Tuning a minibinder against an archaeal clan AA aspartic protease

The binder covers a surface of this archaeal clan AA aspartic protease that takes in the N-terminal segment, an exposed strand edge and several acidic side chains. The 67-residue minibinder lays its first helix against the N-terminal segment and pairs its second strand with the target's strand. All structures and binding outcomes here are computed, not measured.

Target sequence: MNPYFLDDIPVLEVIIKNPVMNKVFPSEGTVIAILDTGFEGFLLIPEDVFKQLSFDELSLEQRELILANSLSIRSTGTFGEVVIPSLKNRFDGFIETIKGIEEIVVGTELIEKLRLTLDYCTRRIEVKSCKEV

Starting binder: NRARTRKEAVNMALRYMKGIMRRYGLSLLTIVRVPRGKELTVTFTLRTRRGVIFDISITYLVENPDQ

Each mutant is built from, and compared with, the best design so far, called the template. All mutations are in the binder, and target residues are always identified as such.

1. Leu29, in the second strand, rests against target Glu102. Does p.Leu29Ile make the binder bind better? Prediction: yes, modelled binding goes up. Ile29 settles against target Pro46, and its β-branched side chain probably suits both the strand and this small nonpolar surface. The mutant becomes the template.

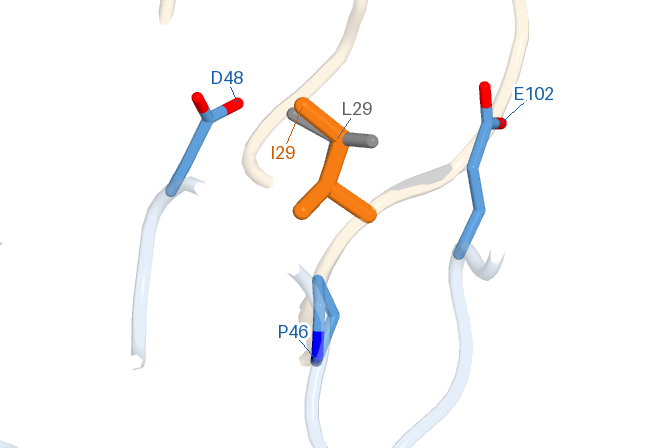
The p.Leu29Ile site, with the old side chain gray, the new one orange, and target Pro46, Asp48 and Glu102 blue. Here and below, any dashes link polar atoms that lie close in one sampled model; the description keeps to bonds found in a majority of the models.

2. Lys7, in the first helix, lies against target Tyr4. In your view, does p.Lys7Gln help the binder stick? Prediction: no, it makes computed binding worse. The mutant cannot be placed reliably on the target, so contacts offer no explanation. The template stays.

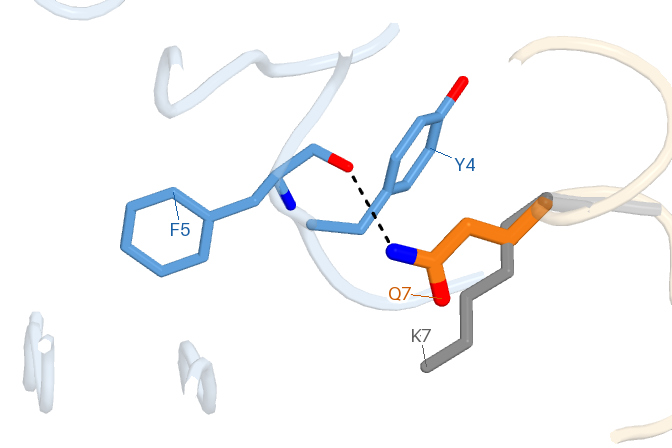
The p.Lys7Gln site, with target Tyr4 and Phe5.

3. Lys7 contacts target Tyr4, strand residue Ser27 grazes target Glu102, and loop residue Asp66 has no lasting target contact. Should we expect p.Lys7Met, p.Ser27Glu and p.Asp66Ser to leave binding intact, or change it? Prediction: change it, with modelled binding much worse. No dependable bound arrangement emerges, and no single mutation can be blamed. None is kept.

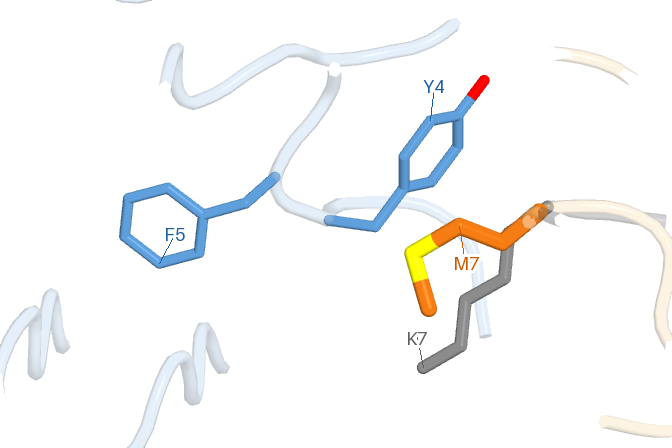
The p.Lys7Met site, with target Tyr4 and Phe5.

4. Arg33, in the second strand, lies against target Glu13 in a salt bridge and shares a backbone hydrogen bond with target Thr30. How does p.Arg33Val change affinity? Prediction: it probably raises it greatly. Val33 keeps the backbone bond, still touches target Glu13 and adds packing against target Ile32, while binder Arg6 takes over the salt bridge. A compact, strand-favoring hydrophobic residue plausibly fits better here. This mutant is the new template.

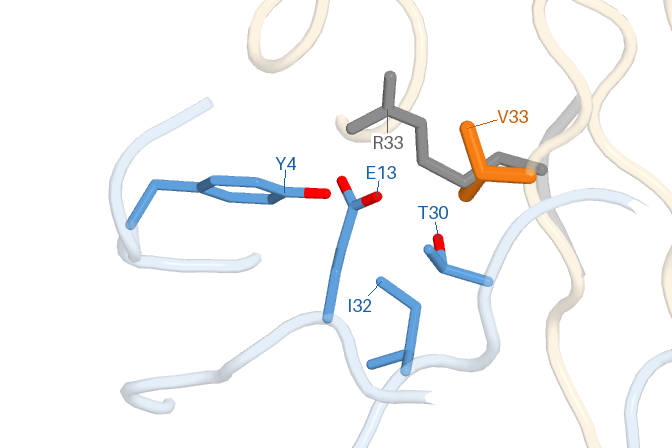
The p.Arg33Val site, with target Tyr4, Glu13, Thr30 and Ile32.

5. Helix residue Asn11 hydrogen-bonds to the backbone of target Phe5 and Asp7 and touches target Leu6. Does p.Asn11Gln improve binding? Prediction: no, it is expected to bind worse. Gln11 keeps the other contacts but loses the bond to target Asp7. In these surroundings, the extra methylene may position the amide less well. The template keeps Asn11.

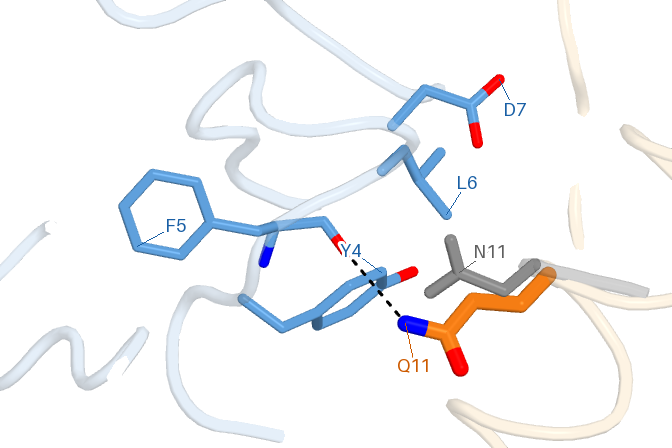
The p.Asn11Gln site, with target Phe5, Leu6 and Asp7.

6. Asn11 bonds to the target backbone, Lys18 on the same helix forms a salt bridge with target Asp7, and strand residue Leu28 brushes target Glu102. Would you say p.Asn11Asp, p.Lys18Leu and p.Leu28Lys make the binder stick better? Prediction: no, computed binding is far worse. Lys28 pairs with target Glu103, but the helix loses both hydrogen bonds and its salt bridge to target Asp7. Those combined losses probably outweigh the gain, and the mutant is dropped.

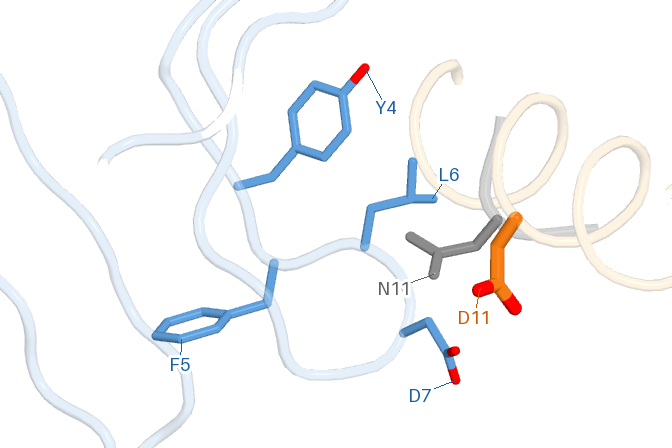
The p.Asn11Asp site, with target Phe5, Leu6 and Asp7.

7. In the template that now carries Val33, Lys7 still leans on target Tyr4. Should p.Lys7Gln leave binding intact here, or change it? Prediction: modelled binding stays intact. Gln7 keeps that contact and adds a hydrogen bond to the backbone of target Phe5, without clear benefit, so Lys7 stays. Compared with mutant 2, this shows how an outcome can depend on the template.

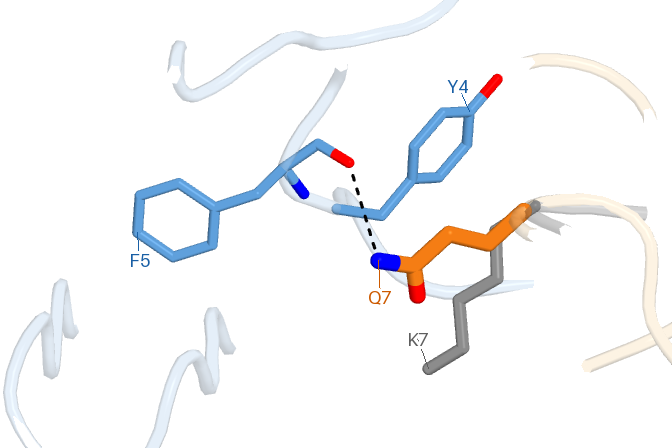
The p.Lys7Gln site, beside target Tyr4 and Phe5.

8. Along the second strand, Ile29 meets target Pro46, Val32 meets target Pro26 and Val31, and Val33 meets target Glu13 and Ile32. How do p.Ile29Arg, p.Val32Tyr and p.Val33Ser change affinity? Prediction: they probably lower it sharply. Arg29 forms salt bridges with target Asp48 and Glu102, and Tyr32 keeps the same partners. Ser33 retains only its backbone bond, and binder Arg6 loses its salt bridge. Lost nonpolar packing is a likely cause, though no mutation is isolated. The template stands.

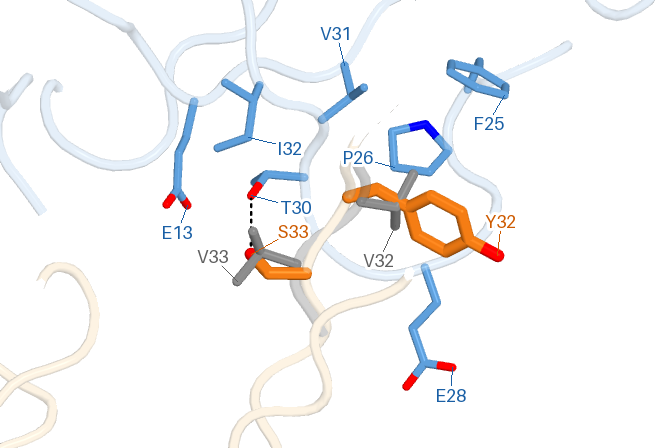
The p.Val33Ser and p.Val32Tyr sites, with target Glu13, Pro26, Thr30, Val31 and Ile32.

9. Lys7 touches target Tyr4, Asn11 bonds to the target backbone, and Thr48, in the third strand, has no stable target contact. Do p.Lys7Glu, p.Asn11Glu and p.Thr48Asp improve binding? Prediction: no, computed binding stays about the same. Glu7 and Glu11 still lie against target Tyr4 and Leu6, respectively, but both hydrogen bonds at position 11 disappear. The contacts do not explain why this is tolerated. The template is unchanged.

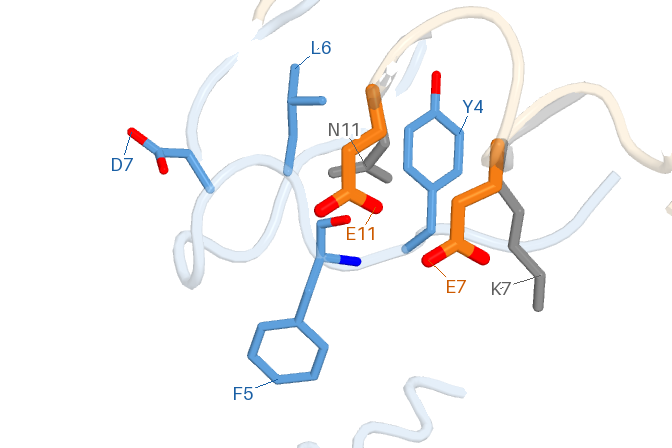
The p.Asn11Glu and p.Lys7Glu sites, with target Tyr4, Phe5, Leu6 and Asp7.

10. Helix residue Arg6 touches target Met1 and forms a salt bridge with target Glu13. Do you think p.Arg6Asn helps the binder stick? Prediction: no, modelled binding remains roughly where it was. Asn6 still reaches target Met1, but target Glu13 loses both the salt bridge and its contact with binder Val33. Neither seems essential, which suggests that mutant 4 owes more to the valine itself. Arg6 is retained.

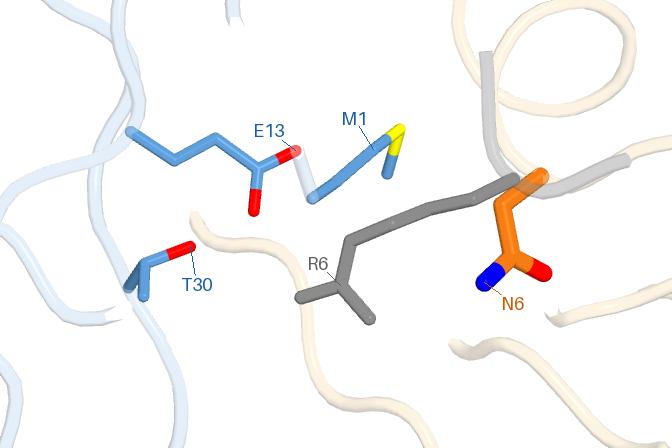
The p.Arg6Asn site, with target Met1, Glu13 and Thr30.

11. Val10, in the helix, sits against target Leu6. Should we expect p.Val10Ile to preserve binding, or alter it? Prediction: computed binding changes for the worse. Ile10 keeps the same partner, while binder Val33 loses touch with target Glu13. Mutant 10 tolerates that loss, so a poorer fit of the larger side chain may be the cause. Val10 stays.

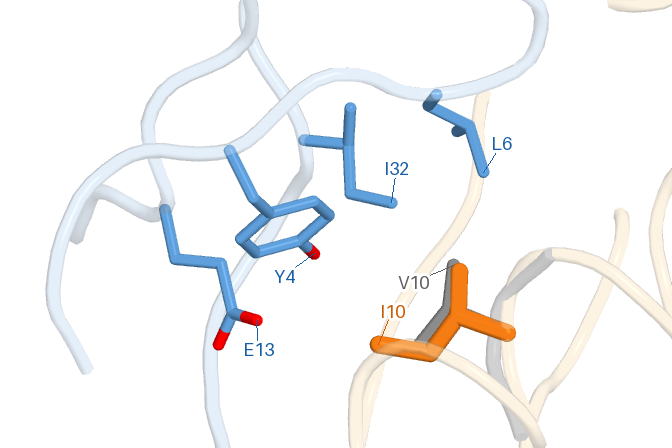
The p.Val10Ile site, with target Tyr4, Leu6, Glu13 and Ile32.

12. The amide of Asn11 links the helix to the backbone of target Phe5 and Asp7. How does p.Asn11Tyr change affinity? Prediction: it probably lowers it a great deal. Tyr11 touches target Leu6 but makes neither hydrogen bond. A bulky ring is likely a poor match so close to the target backbone, and the mutant is set aside.

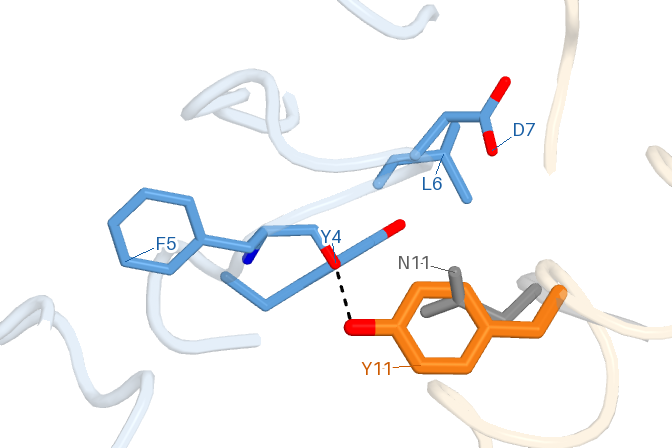
The p.Asn11Tyr site, with target Phe5, Leu6 and Asp7.

13. Leu28, in the second strand, only skims target Glu102. Does p.Leu28Val make the binder bind better? Prediction: no, expected binding is about the same. Val28 makes equally faint contact, so this conservative swap probably has little to gain or lose. The template keeps Leu28.

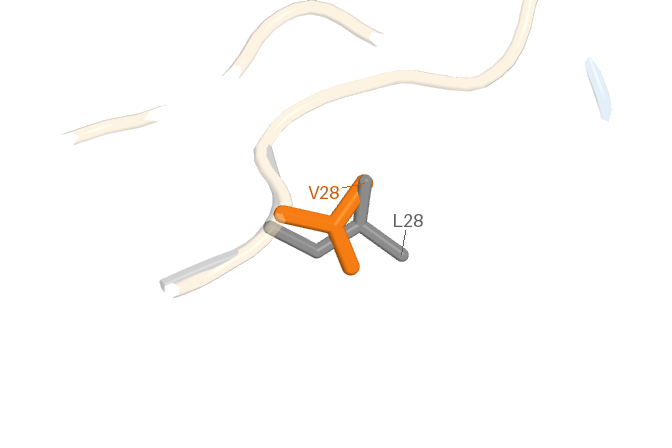
The p.Leu28Val site, with no target residue near enough to draw.

14. Lys7 rests on target Tyr4. In your judgment, does p.Lys7Arg tighten the binder's hold? Prediction: no, modelled binding hardly moves. Arg7 makes the same contact, suggesting that either long, positive side chain can lie against the aromatic residue. The mutation is not carried forward.

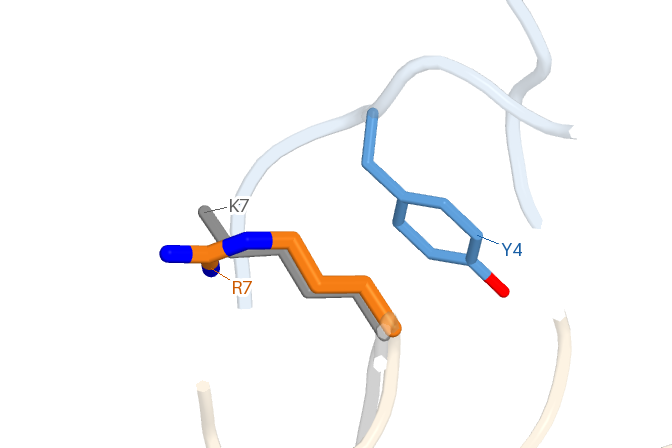
The p.Lys7Arg site, with target Tyr4.

15. Asn11 bonds to the target backbone, helix residue Arg15 has no regular target partner, and Arg47, in the third strand, forms salt bridges with target Asp48 and Glu102. Should p.Asn11Ile, p.Arg15His and p.Arg47Lys leave binding intact, or change it? Prediction: computed binding becomes far worse. Ile11 touches target Leu6 but has no side-chain hydrogen bonds, His15 remains unengaged, and Lys47 pairs only with target Glu102. The polar losses may add up, but their shares are unknown. The template stays.

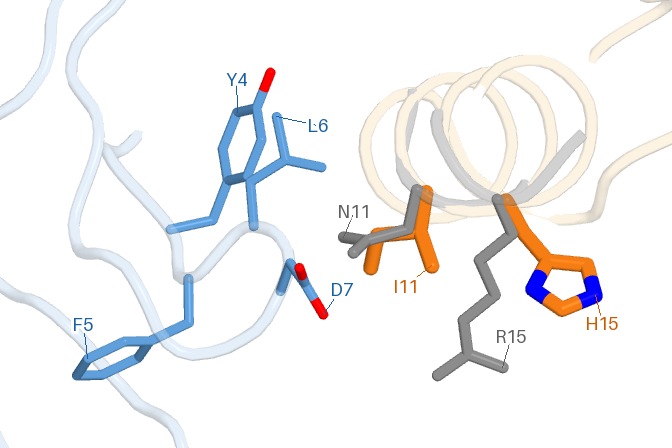
The p.Asn11Ile and p.Arg15His sites, with target Phe5, Leu6 and Asp7.

16. Lys7 contacts target Tyr4, Asn11 bonds to the backbone of target Phe5 and Asp7, and Thr48 lacks a consistent target contact. How do p.Lys7Gln, p.Asn11Gln and p.Thr48Asp change affinity? Prediction: they probably raise it. Both glutamines preserve the packing at their positions. Gln7 bonds to the backbone of target Phe5, while Gln11 bonds to both backbone and side chain of target Asp7. Neither helps alone, so they may work by dividing the segment between them. Asp48 in the binder gains no steady target contact but could contribute indirectly. All three mutations enter the template.

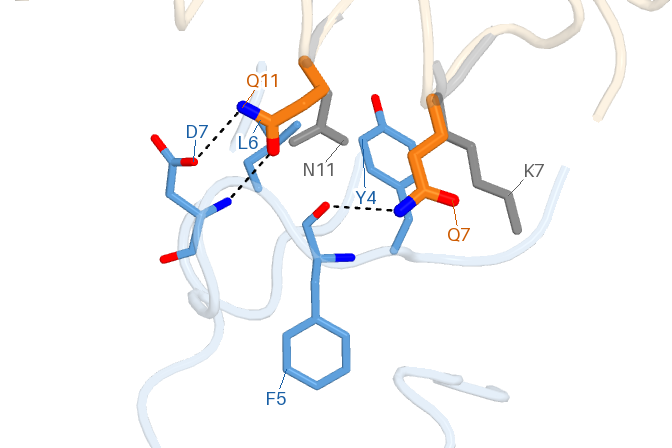
The p.Asn11Gln and p.Lys7Gln sites, with target Tyr4, Phe5, Leu6 and Asp7.

17. Met12 sits in the helix without a persistent target contact. Does p.Met12Leu improve binding? Prediction: no, modelled binding stays about level. Leu12 also finds no partner, probably because the position lies outside the interface. The template keeps Met12.

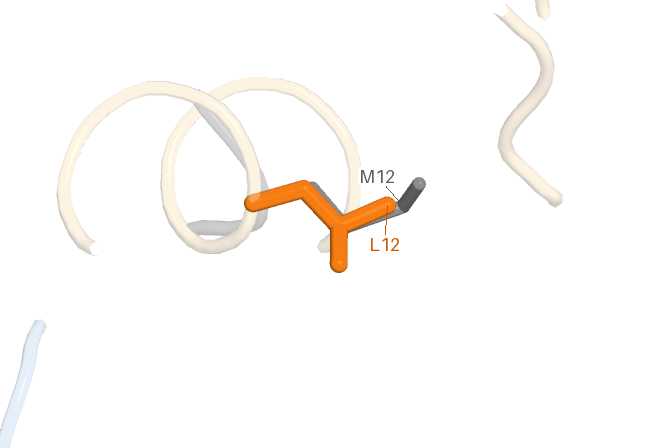
The p.Met12Leu site, with no target residue near enough to draw.

18. Tyr16 in the helix and Val52 in the fourth strand make no sustained target contact, and terminal Gln67 grazes target Met1. Would you expect p.Tyr16Glu, p.Val52Arg and p.Gln67Asn to help the binder stick? Prediction: no, computed binding is roughly unchanged. Asn67 lies more firmly against target Met1, while Glu16 and Arg52 stay unengaged. These changes seem too peripheral to matter, and the template stands.

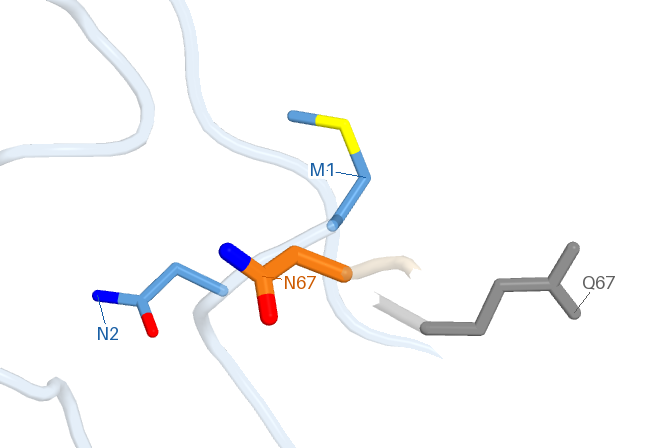
The p.Gln67Asn site, with target Met1 and Asn2.

The best design overall is mutant 16, which carries p.Lys7Gln, p.Asn11Gln, p.Leu29Ile, p.Arg33Val and p.Thr48Asp. It is predicted to bind far better than the starting binder, and its interface is modelled with confidence.

Final binder: NRARTRQEAVQMALRYMKGIMRRYGLSLITIVVVPRGKELTVTFTLRDRRGVIFDISITYLVENPDQ

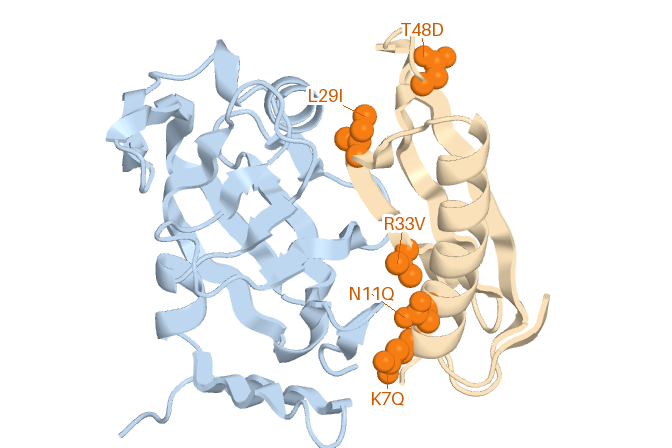
The final complex, with the target pale blue, the binder pale orange and the side chains that differ from the start as orange spheres.

What does this target want from a binder? The predictions favor a paired strand with compact, β-branched side chains. Binder Ile31 and Val33 make backbone hydrogen bonds to target Ile32 and Thr30, while binder Thr30 and Val32 cover target Phe25, Pro26 and Val31. Isoleucine at binder position 29 and especially valine at 33 are the individually supported gains.

On the helix, the predictions favor Val10 and Leu14 against target Leu6, with amides that reach the neighboring backbone: either Asn11 or, better, Gln7 and Gln11 together, a pair tested only alongside binder Asp48. Binder Lys18, Arg36 and Arg47 supply positive partners for target Asp7, Glu28 and Glu102, though none is tested alone, and the salt bridge from Arg6 appears dispensable.

The predictions disfavor isoleucine at binder position 10, tyrosine or a lone glutamine swap at 11, and combinations that give up strand packing or several polar contacts, even when they gain a salt bridge elsewhere.